The binder covered a mixed surface on its target, an HTH hxlR-type domain-containing protein. The patch ran from a pair of helices across neighboring strands to a loop, and it set positively charged side chains among hydrophobic ones. The binder itself was a helical minibinder of 92 residues. Every structure and every effect on binding described here came from evaluating computer models of the interface, and none was measured.

Target sequence: MTSLSTCAAGRPHDVYDAQCPCRGILDLLADKWSALILGALEGGPMRFGELKRKLEGISPKVLTSCLRRLEDRDLVAREIFAEVPARVEYSLTALGADAAKPLQSLRDWVESNIQRFPDL

Starting binder sequence: QSEYEKAAEQLLGNMFDQYDADDDEKKEARKVFKKNKKNVKDPKKIAKILIKLLDGNKDLAIAAALTLYFKAKKSKNKKIKKYAKDIIKEIQ

Here is the predicted structure of the unmutated complex.
């Protein structure tokens, strides 16, 4: 079996190649809720309920799934603080903060241009 | 039996706080706990219910149980402290 590392160091990775690992990361970042979670966390650590409230319309099931996927890719960190009451916080990793920057540009463009899309 | 029922209600409240449950989410969770009232003393079964209600989010489930654990520790309630500890072990 040929390694997917054929898009490896020394050559540009190609998102148009179905076998490029870039596709998996692009799929994750292109997910609406994943992108919004990364944006929300730019302001600092947040608890699950705070994310749920900020991301109006998200179900707890979808939020849990998205946070797990982001954590699996080291874009989001999860921490439990053993206090009373116990507290769980989600935050951006350094890699997550880097990934959030291009998503901020996408979000800004949409918000600035939404009037150009009638009948939404 | 009654003490475990009170502890399970506290656990449910801790869970609601962890994910900022709305009225509909609280109503649904209470239905599930009512159906499983006979199972509340079994840490394994309560752990499974808690994880299911939290859509697989084990860290929130642990946090809800930890809150129960530390409150029981502070009030020197050895029975509920062990119950909460056992729930945490089952979640992990």
């Amino acid at each position: 079996m040929t390694s997917l590392s054929t898009c490896a160091a020394g050559r540009p990775h190609d998102v148009y190649d179905a076998q490029c690992p870039c596709r998996g990361i692009l799929d994750l970042l292109a997910d609406k809720w994943s992108a919004l979670i990364l944006g929300a966390l730019e302001g600092g650590p947040m608890r699950f309920g705070e994310l749920k409230r900020k991301l109006e319309g998200i179900s707890p099931k979808v939020l849990t799934s998205c946070l797990r996927r982001l954590e699996d890719r080291d874009l989001v960190a999860r921490e439990i603080f053993a206090e009373v009451p116990a507290r769980v916080e989600y935050s951006l990793t350094a890699l997550g903060a880097d990934a959030a920057k291009p998503l901020q540009s996408l979000r800004d463009w949409v918000e600035s241009n939404i009037q150009r899309f009638p009948d939404l | 039996q009654s003490e475990y029922e009170k502890a399970a209600e506290q656990l449910l409240g801790n869970m609601f706080d962890q994910y900022d449950a709305d009225d509909d989410e609280k109503k649904e969770a209470r239905k599930v706990f009512k159906k499983n009232k006979k199972n509340v003393k079994d840490p394994k079964k309560i752990a499974k219910i808690l994880i299911k209600l939290l859509d697989g989010n084990k860290d929130l489930a642990i946090a809800a149980a930890l809150t129960l654990y530390f409150k029981a520790k502070k009030s020197k309630n050895k029975k509920i402290k062990k119950y909460a500890k056992d729930i945490i072990k089952e979640i992990q």

Each trial made one or more replacements in the parent, meaning the best design up to that point, and was judged against it. All replacements were in the binder.

## Trial 1: Y19M

Y19M was expected to strengthen the complex. In the binder's first helix, tyrosine had rested against target F48 and P60, with a backbone hydrogen bond to target K52. Methionine kept all of these, so the contacts alone did not explain the gain, though a flexible chain may have fitted this hydrophobic spot more easily than a rigid ring. Y19M was carried forward.

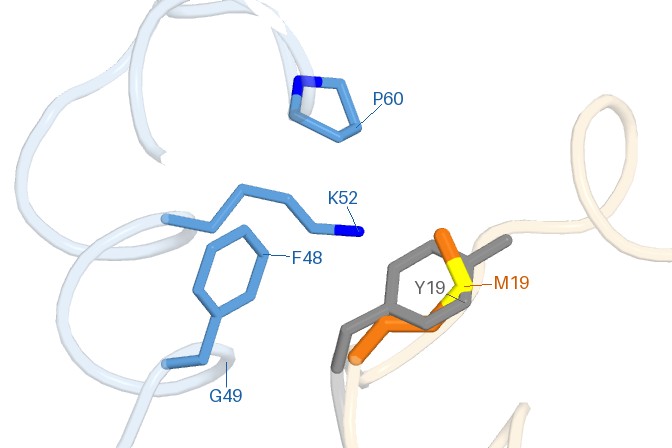
Y19M beside target F48, G49, K52 and P60, with the old side chain in gray, the new one in orange and the target's residues in blue. Each close-up shows one of several predicted models, with close polar atoms joined by dashes; the description keeps to bonds found in a majority of the models.

## Trial 2: D20Q

Once D20Q was made, the binder was predicted to grip the target more loosely than the parent did. This loop residue still lay against target G49 and kept its backbone hydrogen bond to K52, but its salt bridge with target R53 became a neutral hydrogen bond. Giving up the charge pair with no new packing in return probably caused the loss. D20 stayed.

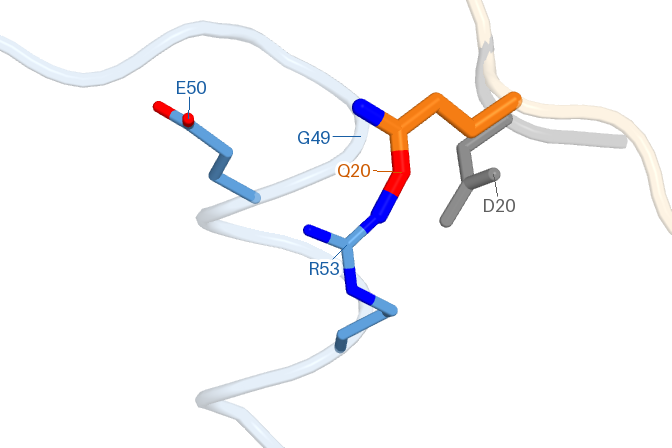
D20Q with target G49, E50 and R53.

## Trial 3: D17E/I49L/F70M

With the parent as the baseline, D17E/I49L/F70M raised the predicted affinity. In the first helix, D17 had found no steady partner, whereas the longer glutamate reached target R47 and formed a salt bridge. Binder position 49, in the third helix, made no lasting contact before or after. In the fourth helix, M70 touched target V84, where phenylalanine had touched both A82 and V84. The new salt bridge was a plausible source of the gain, but it was not tested alone. All three replacements were kept.

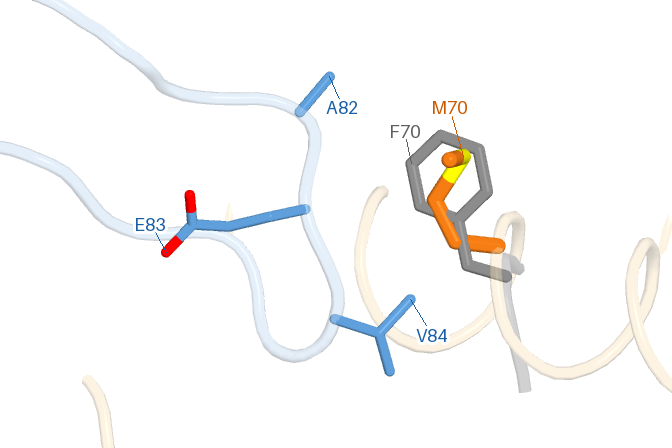
F70M with target A82, E83 and V84.

## Trial 4: E17K/D20S/L60F

E17K/D20S/L60F was predicted to disfavor complex formation strongly, and the model could not place the binder with confidence. In the parent, E17 and D20 had paired with target R47 and R53, while L60, in the fourth helix, sat against target F48 and V88. Reversing one charge, removing another and enlarging the leucine could each have done harm. The parent was retained.

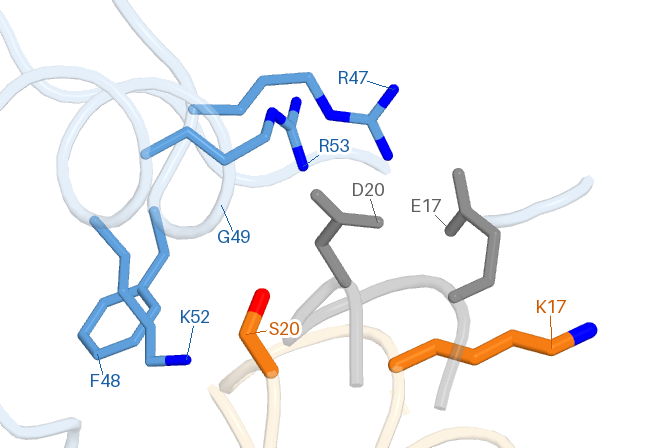
D20S and E17K with target R47, F48, G49, K52 and R53.

## Trial 5: M19R/N57Y/T67A

The predicted binding call for M19R/N57Y/T67A was a large loss, and the binder shifted on the target. R19 met target F48 and made a backbone hydrogen bond with G49, in place of the one to K52. In a binder loop, Y57 traded asparagine's hydrogen bond to target T64 for one to R68 and lay against T64, R68 and R78. A67, in the fourth helix, still touched target P85 but lacked the hydroxyl that had bonded to the backbone of A86.

Elsewhere, binder Q18 lost its own bond to A86, E17 its salt bridge and D20 its backbone bond. Fresh contacts from binder N14 and E17 apparently could not compensate, and the variant was dropped.

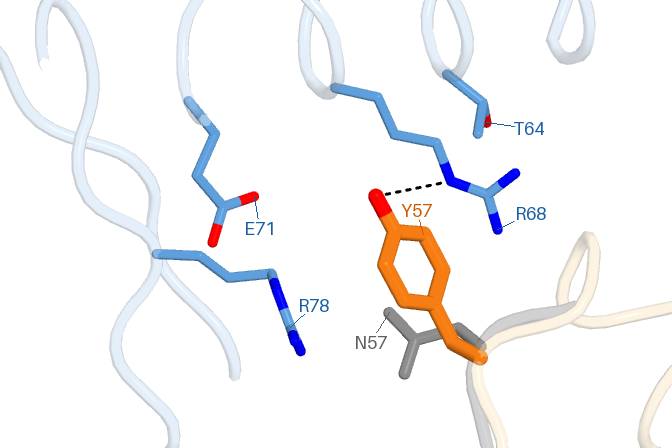
N57Y with target T64, R68, E71 and R78, with the old binder laid onto the new pose.

## Trial 6: K38D

K38D was expected to leave the strength of the complex essentially unchanged. Neither lysine nor aspartate at this position in the second helix made steady contact with the target, which probably explained why a full charge reversal mattered so little. The parent kept K38.

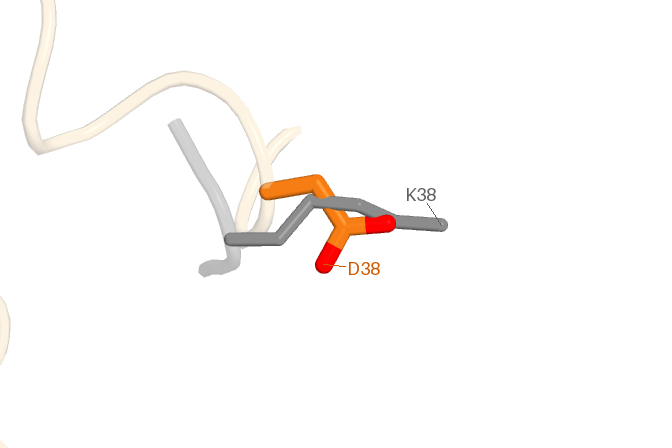
K38D, with no target residue close enough to be drawn.

## Trial 7: D55G/D59Y/K71R

With D55G/D59Y/K71R in place, the modelled binder gripped the target more tightly than the parent did. D55, in a loop, had leaned on target K61, and glycine instead made a backbone hydrogen bond to target T64. In the fourth helix, D59 had formed a salt bridge with target R78 but also sat near the like charge of target E71. Tyrosine packed against R78 and hydrogen bonded to it, presumably without that repulsion.

Binder R71 touched target V84 just as lysine had, while binder I62 slipped away from target I80. No single replacement could be credited, and all three entered the parent.

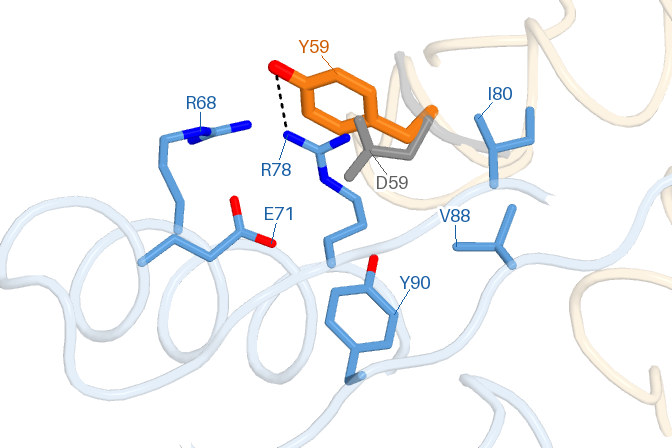
D59Y with target R68, E71, R78, I80, V88 and Y90.

## Trial 8: M70F

Relative to the parent, M70F kept the predicted affinity near baseline. Methionine by now lay along target A82, E83 and V84. Phenylalanine reached only A82 and V84, and binder L66 lost touch with target A82 and A86. Either hydrophobic side chain seemed adequate here, which suggested that trial 3 had owed its gain to the other replacements. M70 remained.

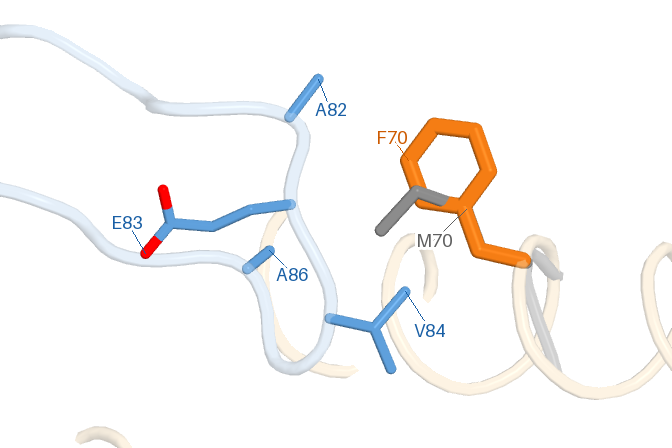
M70F with target A82, E83, V84 and A86.

## Trial 9: Q18L/D20K/I62L

Q18L/D20K/I62L likely disfavored complex formation, according to the model. Leucine at 18 could not reproduce glutamine's hydrogen bond to the backbone of target A86, and its own backbone bonded to G49 instead. K20 put a positive charge against target R53, losing both the salt bridge and the backbone bond to K52. Binder E17 and M19 also lost their polar links. Closer packing of L62 on target I80, and of binder A63 on A86, apparently fell short of repaying this, so the parent stood.

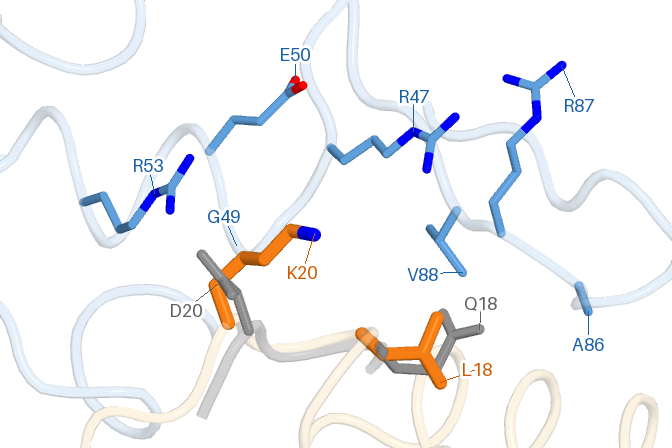
D20K and Q18L with target R47, G49, E50, R53, A86, R87 and V88.

## Trial 10: E28K/K38D/M70F

For E28K/K38D/M70F, the computed binding call was no real change. Both charge reversals lay in the second helix, at positions without a steady target partner, and F70 again touched target A82 and V84 but not E83. This agreed with the separate tests of K38D and M70F. None of the three was adopted.

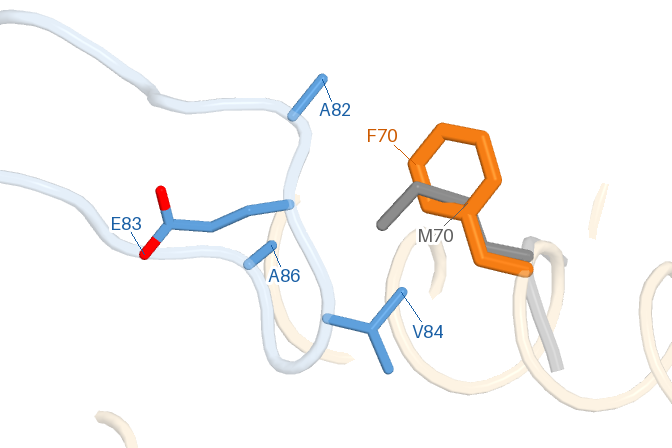
M70F with target A82, E83, V84 and A86.

## Trial 11: A63D

A63D was expected to weaken the complex severely, and no reliable binding arrangement emerged. The alanine, in the fourth helix, had only grazed target A86 and V88. Aspartate probably forced a larger, charged group into a tight hydrophobic space, where it would have to shed water without finding a partner. Even a lightly contacting residue could therefore be hard to replace. A63 was retained.

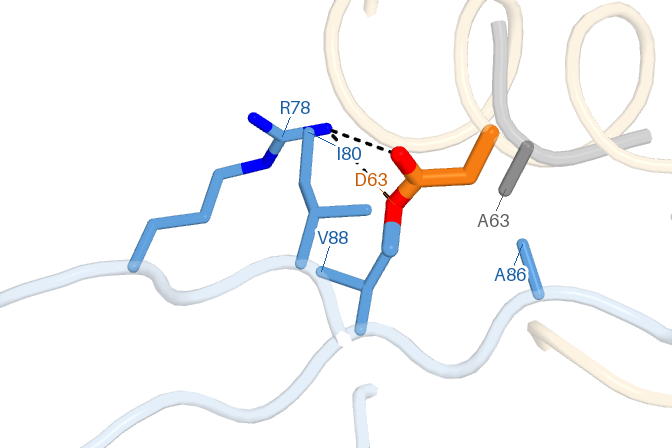
A63D with target R78, I80, A86 and V88.

## Trial 12: Q18Y/D22S/L60Y

Once Q18Y/D22S/L60Y was made, the predicted grip was far looser than the parent's, and the binder's placement became uncertain. Q18 had bonded to the backbone of target A86, the loop residue D22 had just brushed target K52, and L60 had nestled against target F48 and V88. As in trial 4, an aromatic ring at 60 accompanied a large loss. That hinted at limited room, although other replacements clouded both cases. The variant was set aside.

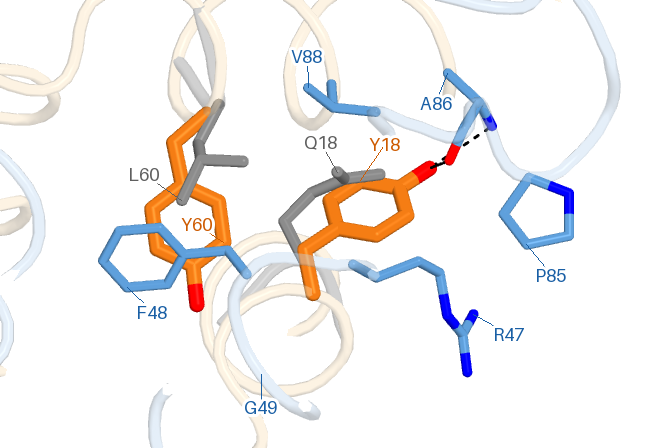
Q18Y and L60Y with target R47, F48, G49, P85, A86 and V88.

## Trial 13: K38D

Against the updated parent, K38D held the predicted affinity at about baseline. Position 38 again had no steady contact with the target. Binder D20 picked up some packing against target R53, to no evident effect, and the parent stayed as it was.

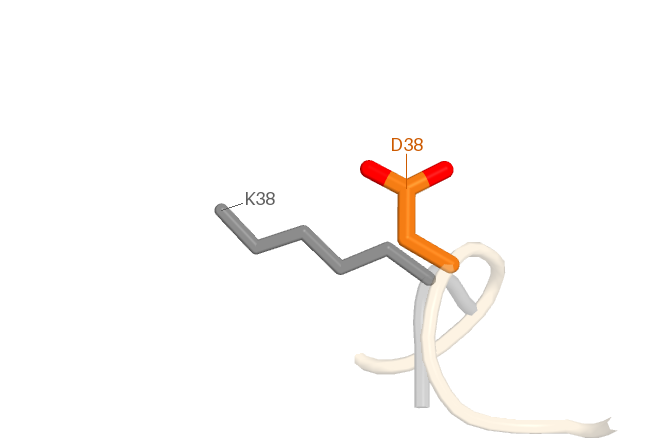
K38D, shown with no target residue because none lies close enough.

## Trial 14: D20W

D20W likely left complex formation about unaffected in the model. Tryptophan gave up the salt bridge with target R53 but spread across G49, E50 and R53 and kept the backbone bond to K52, although binder M19 lost its bond to that lysine. Broad packing, perhaps helped by the attraction between an aromatic ring and arginine, seemed to offset the missing charge. With no clear gain, D20 was kept.

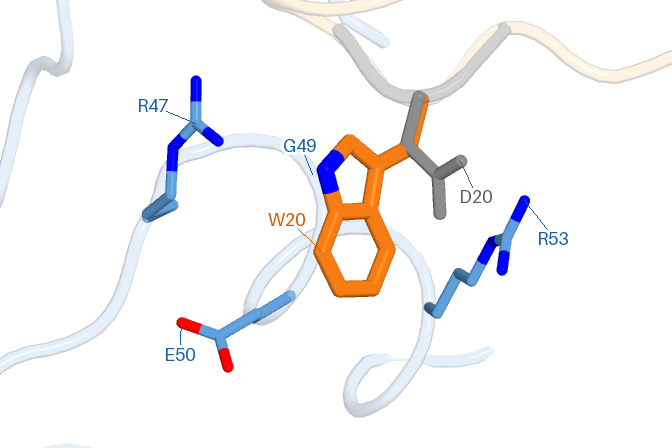
D20W with target R47, G49, E50 and R53.

## Trial 15: Y59Q

The binding prediction for Y59Q was a loss. Glutamine still lay against target R78 but did not make tyrosine's hydrogen bond to it, and extra packing between binder D20 and target R53 did not rescue the design. Because this replacement came alone, it showed that tyrosine was preferred here, probably for its hydroxyl, its flat ring or both. Y59 stayed.

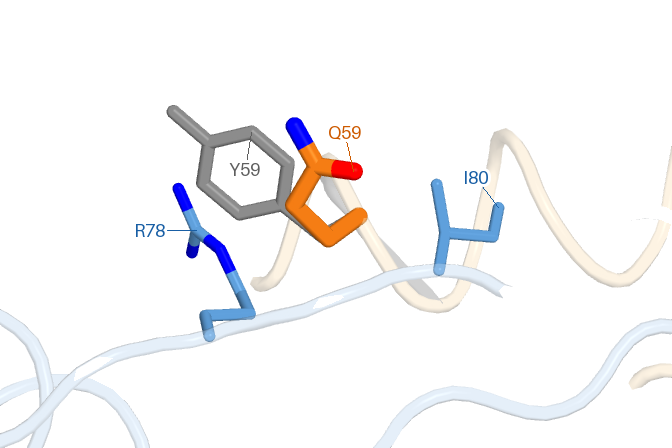
Y59Q with target R78 and I80.

## Trial 16: Q18M/Y59W/T67V

Q18M/Y59W/T67V was expected to weaken the complex greatly. M18 made a backbone bond with target G49, W59 lay against R78 and I80, and V67 against P85 and A86. Each, however, gave up a side-chain hydrogen bond: Q18 and T67 to the backbone of target A86, and Y59 to R78. Binder E17 also lost its salt bridge, D20 its backbone bond and R71 its contact with target V84. Hydrophobic contact seemed a poor substitute for these polar links, and the variant was discarded.

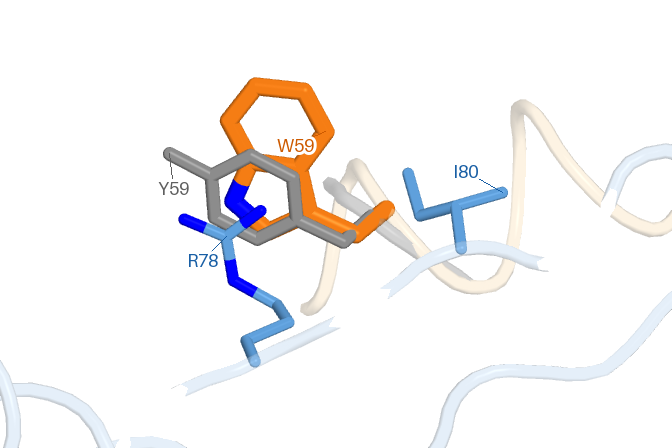
Y59W with target R78 and I80.

## Trial 17: I62V/T67I/R71Y

After I62V/T67I/R71Y, the binder was predicted to hold the target far more loosely than the parent did, with no dependable bound position. All three sites lay in the fourth helix, where I62 had skimmed target I80, T67 had engaged P85 and A86, and R71 had rested on V84. Like alanine and valine before it, isoleucine at 67 had no hydroxyl to offer the A86 backbone. That was a plausible common cause, though never isolated. The parent was unchanged.

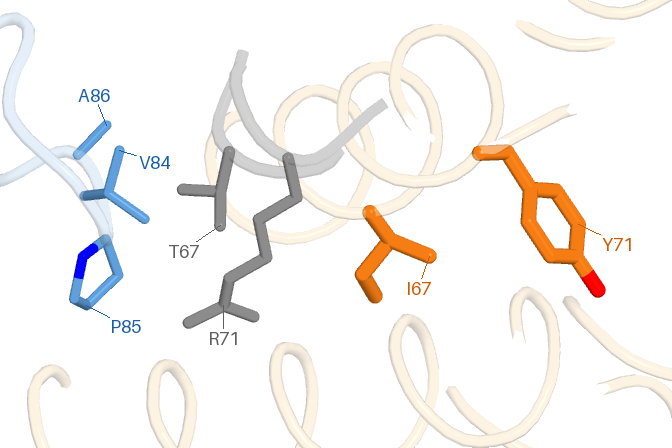
T67I and R71Y with target V84, P85 and A86, with the variant laid onto the earlier design's pose.

## Trial 18: E17Y/E25Q/Y59I

Taking the parent as the baseline, E17Y/E25Q/Y59I lowered the computed affinity. Y17 exchanged the salt bridge with target R47 for a backbone hydrogen bond and packing on R47 and P85. In the second helix, Q25 reduced a salt bridge with target K52 to a neutral hydrogen bond. I59 touched target R78, I80 and V88 but could not hydrogen bond to R78. The wider packing apparently did not cover the polar losses, and nothing was carried forward.

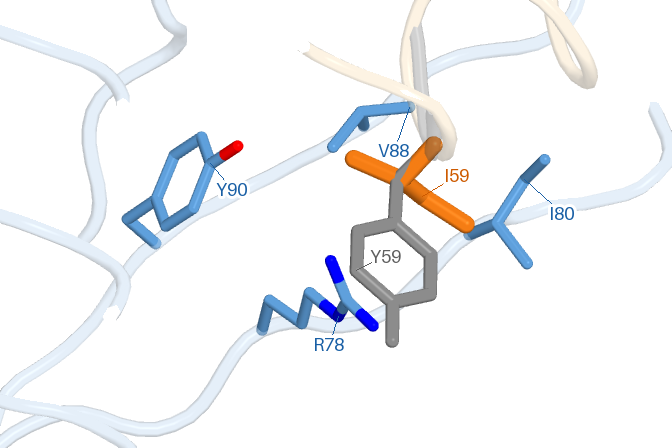
Y59I with target R78, I80, V88 and Y90.

## Trial 19: D20P

D20P was predicted to disfavor complex formation. Proline still touched target G49 but lost the salt bridge to R53 and the backbone bond to K52. Binder E17, M19 and E25 lost their polar links too, despite new packing by E17, I62 and A63. Proline restricts the backbone and has no amide hydrogen, so it may have disturbed the loop and its neighbors. D20 was retained.

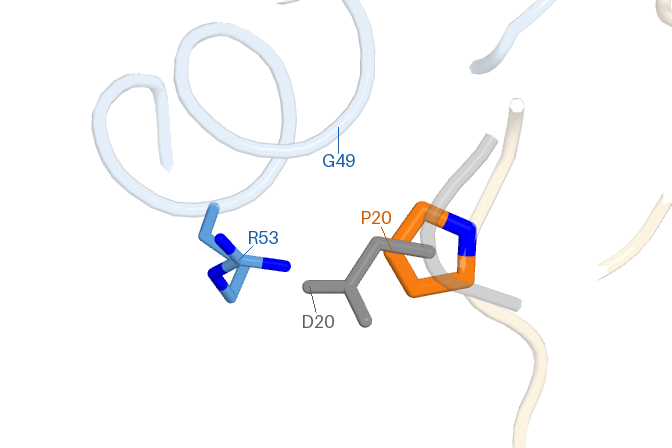
D20P with target G49 and R53.

## What this target wants from a binder

The best design came from trial 7 and carried D17E/Y19M/I49L/D55G/D59Y/F70M/K71R. It was predicted to bind far better than the starting binder, with a confidently modelled interface.

Final binder sequence: QSEYEKAAEQLLGNMFEQMDADDDEKKEARKVFKKNKKNVKDPKKIAKLLIKLLGGNKYLAIAAALTLYMRAKKSKNKKIKKYAKDIIKEIQ

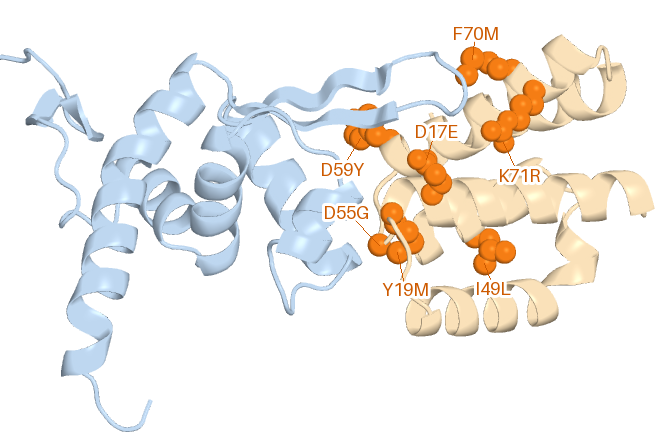
The whole final complex, with the target in pale blue, the binder in pale orange and the side chains that differ from the start as orange spheres.

The predictions favored acidic side chains facing the target's basic patch: binder E17 for R47, D20 for R53 and E25 for K52. Tryptophan served about equally well at 20, but glutamine and proline did not. They also favored hydrogen bonding from binder Q18 and T67 to the backbone of target A86, although the evidence came only from combined replacements. Tyrosine was the preferred partner for target R78 at binder position 59, with G55 and N57 nearby meeting target T64 and Y90.

The favored hydrophobic contacts were modest in size: binder M19 against target F48 and P60, L60 against F48 and V88, and a small A63 facing A86 and V88. Binder L66, methionine or phenylalanine at 70, and R71 lined the target loop from A82 to A86, while charge at binder positions 28 and 38 mattered little.

The predictions argued most clearly against aspartate at 63. More tentatively, they argued against aromatic rings at 60, positive charges facing the basic patch, and trading the hydrogen bonds at 18, 59 and 67 for hydrophobic packing.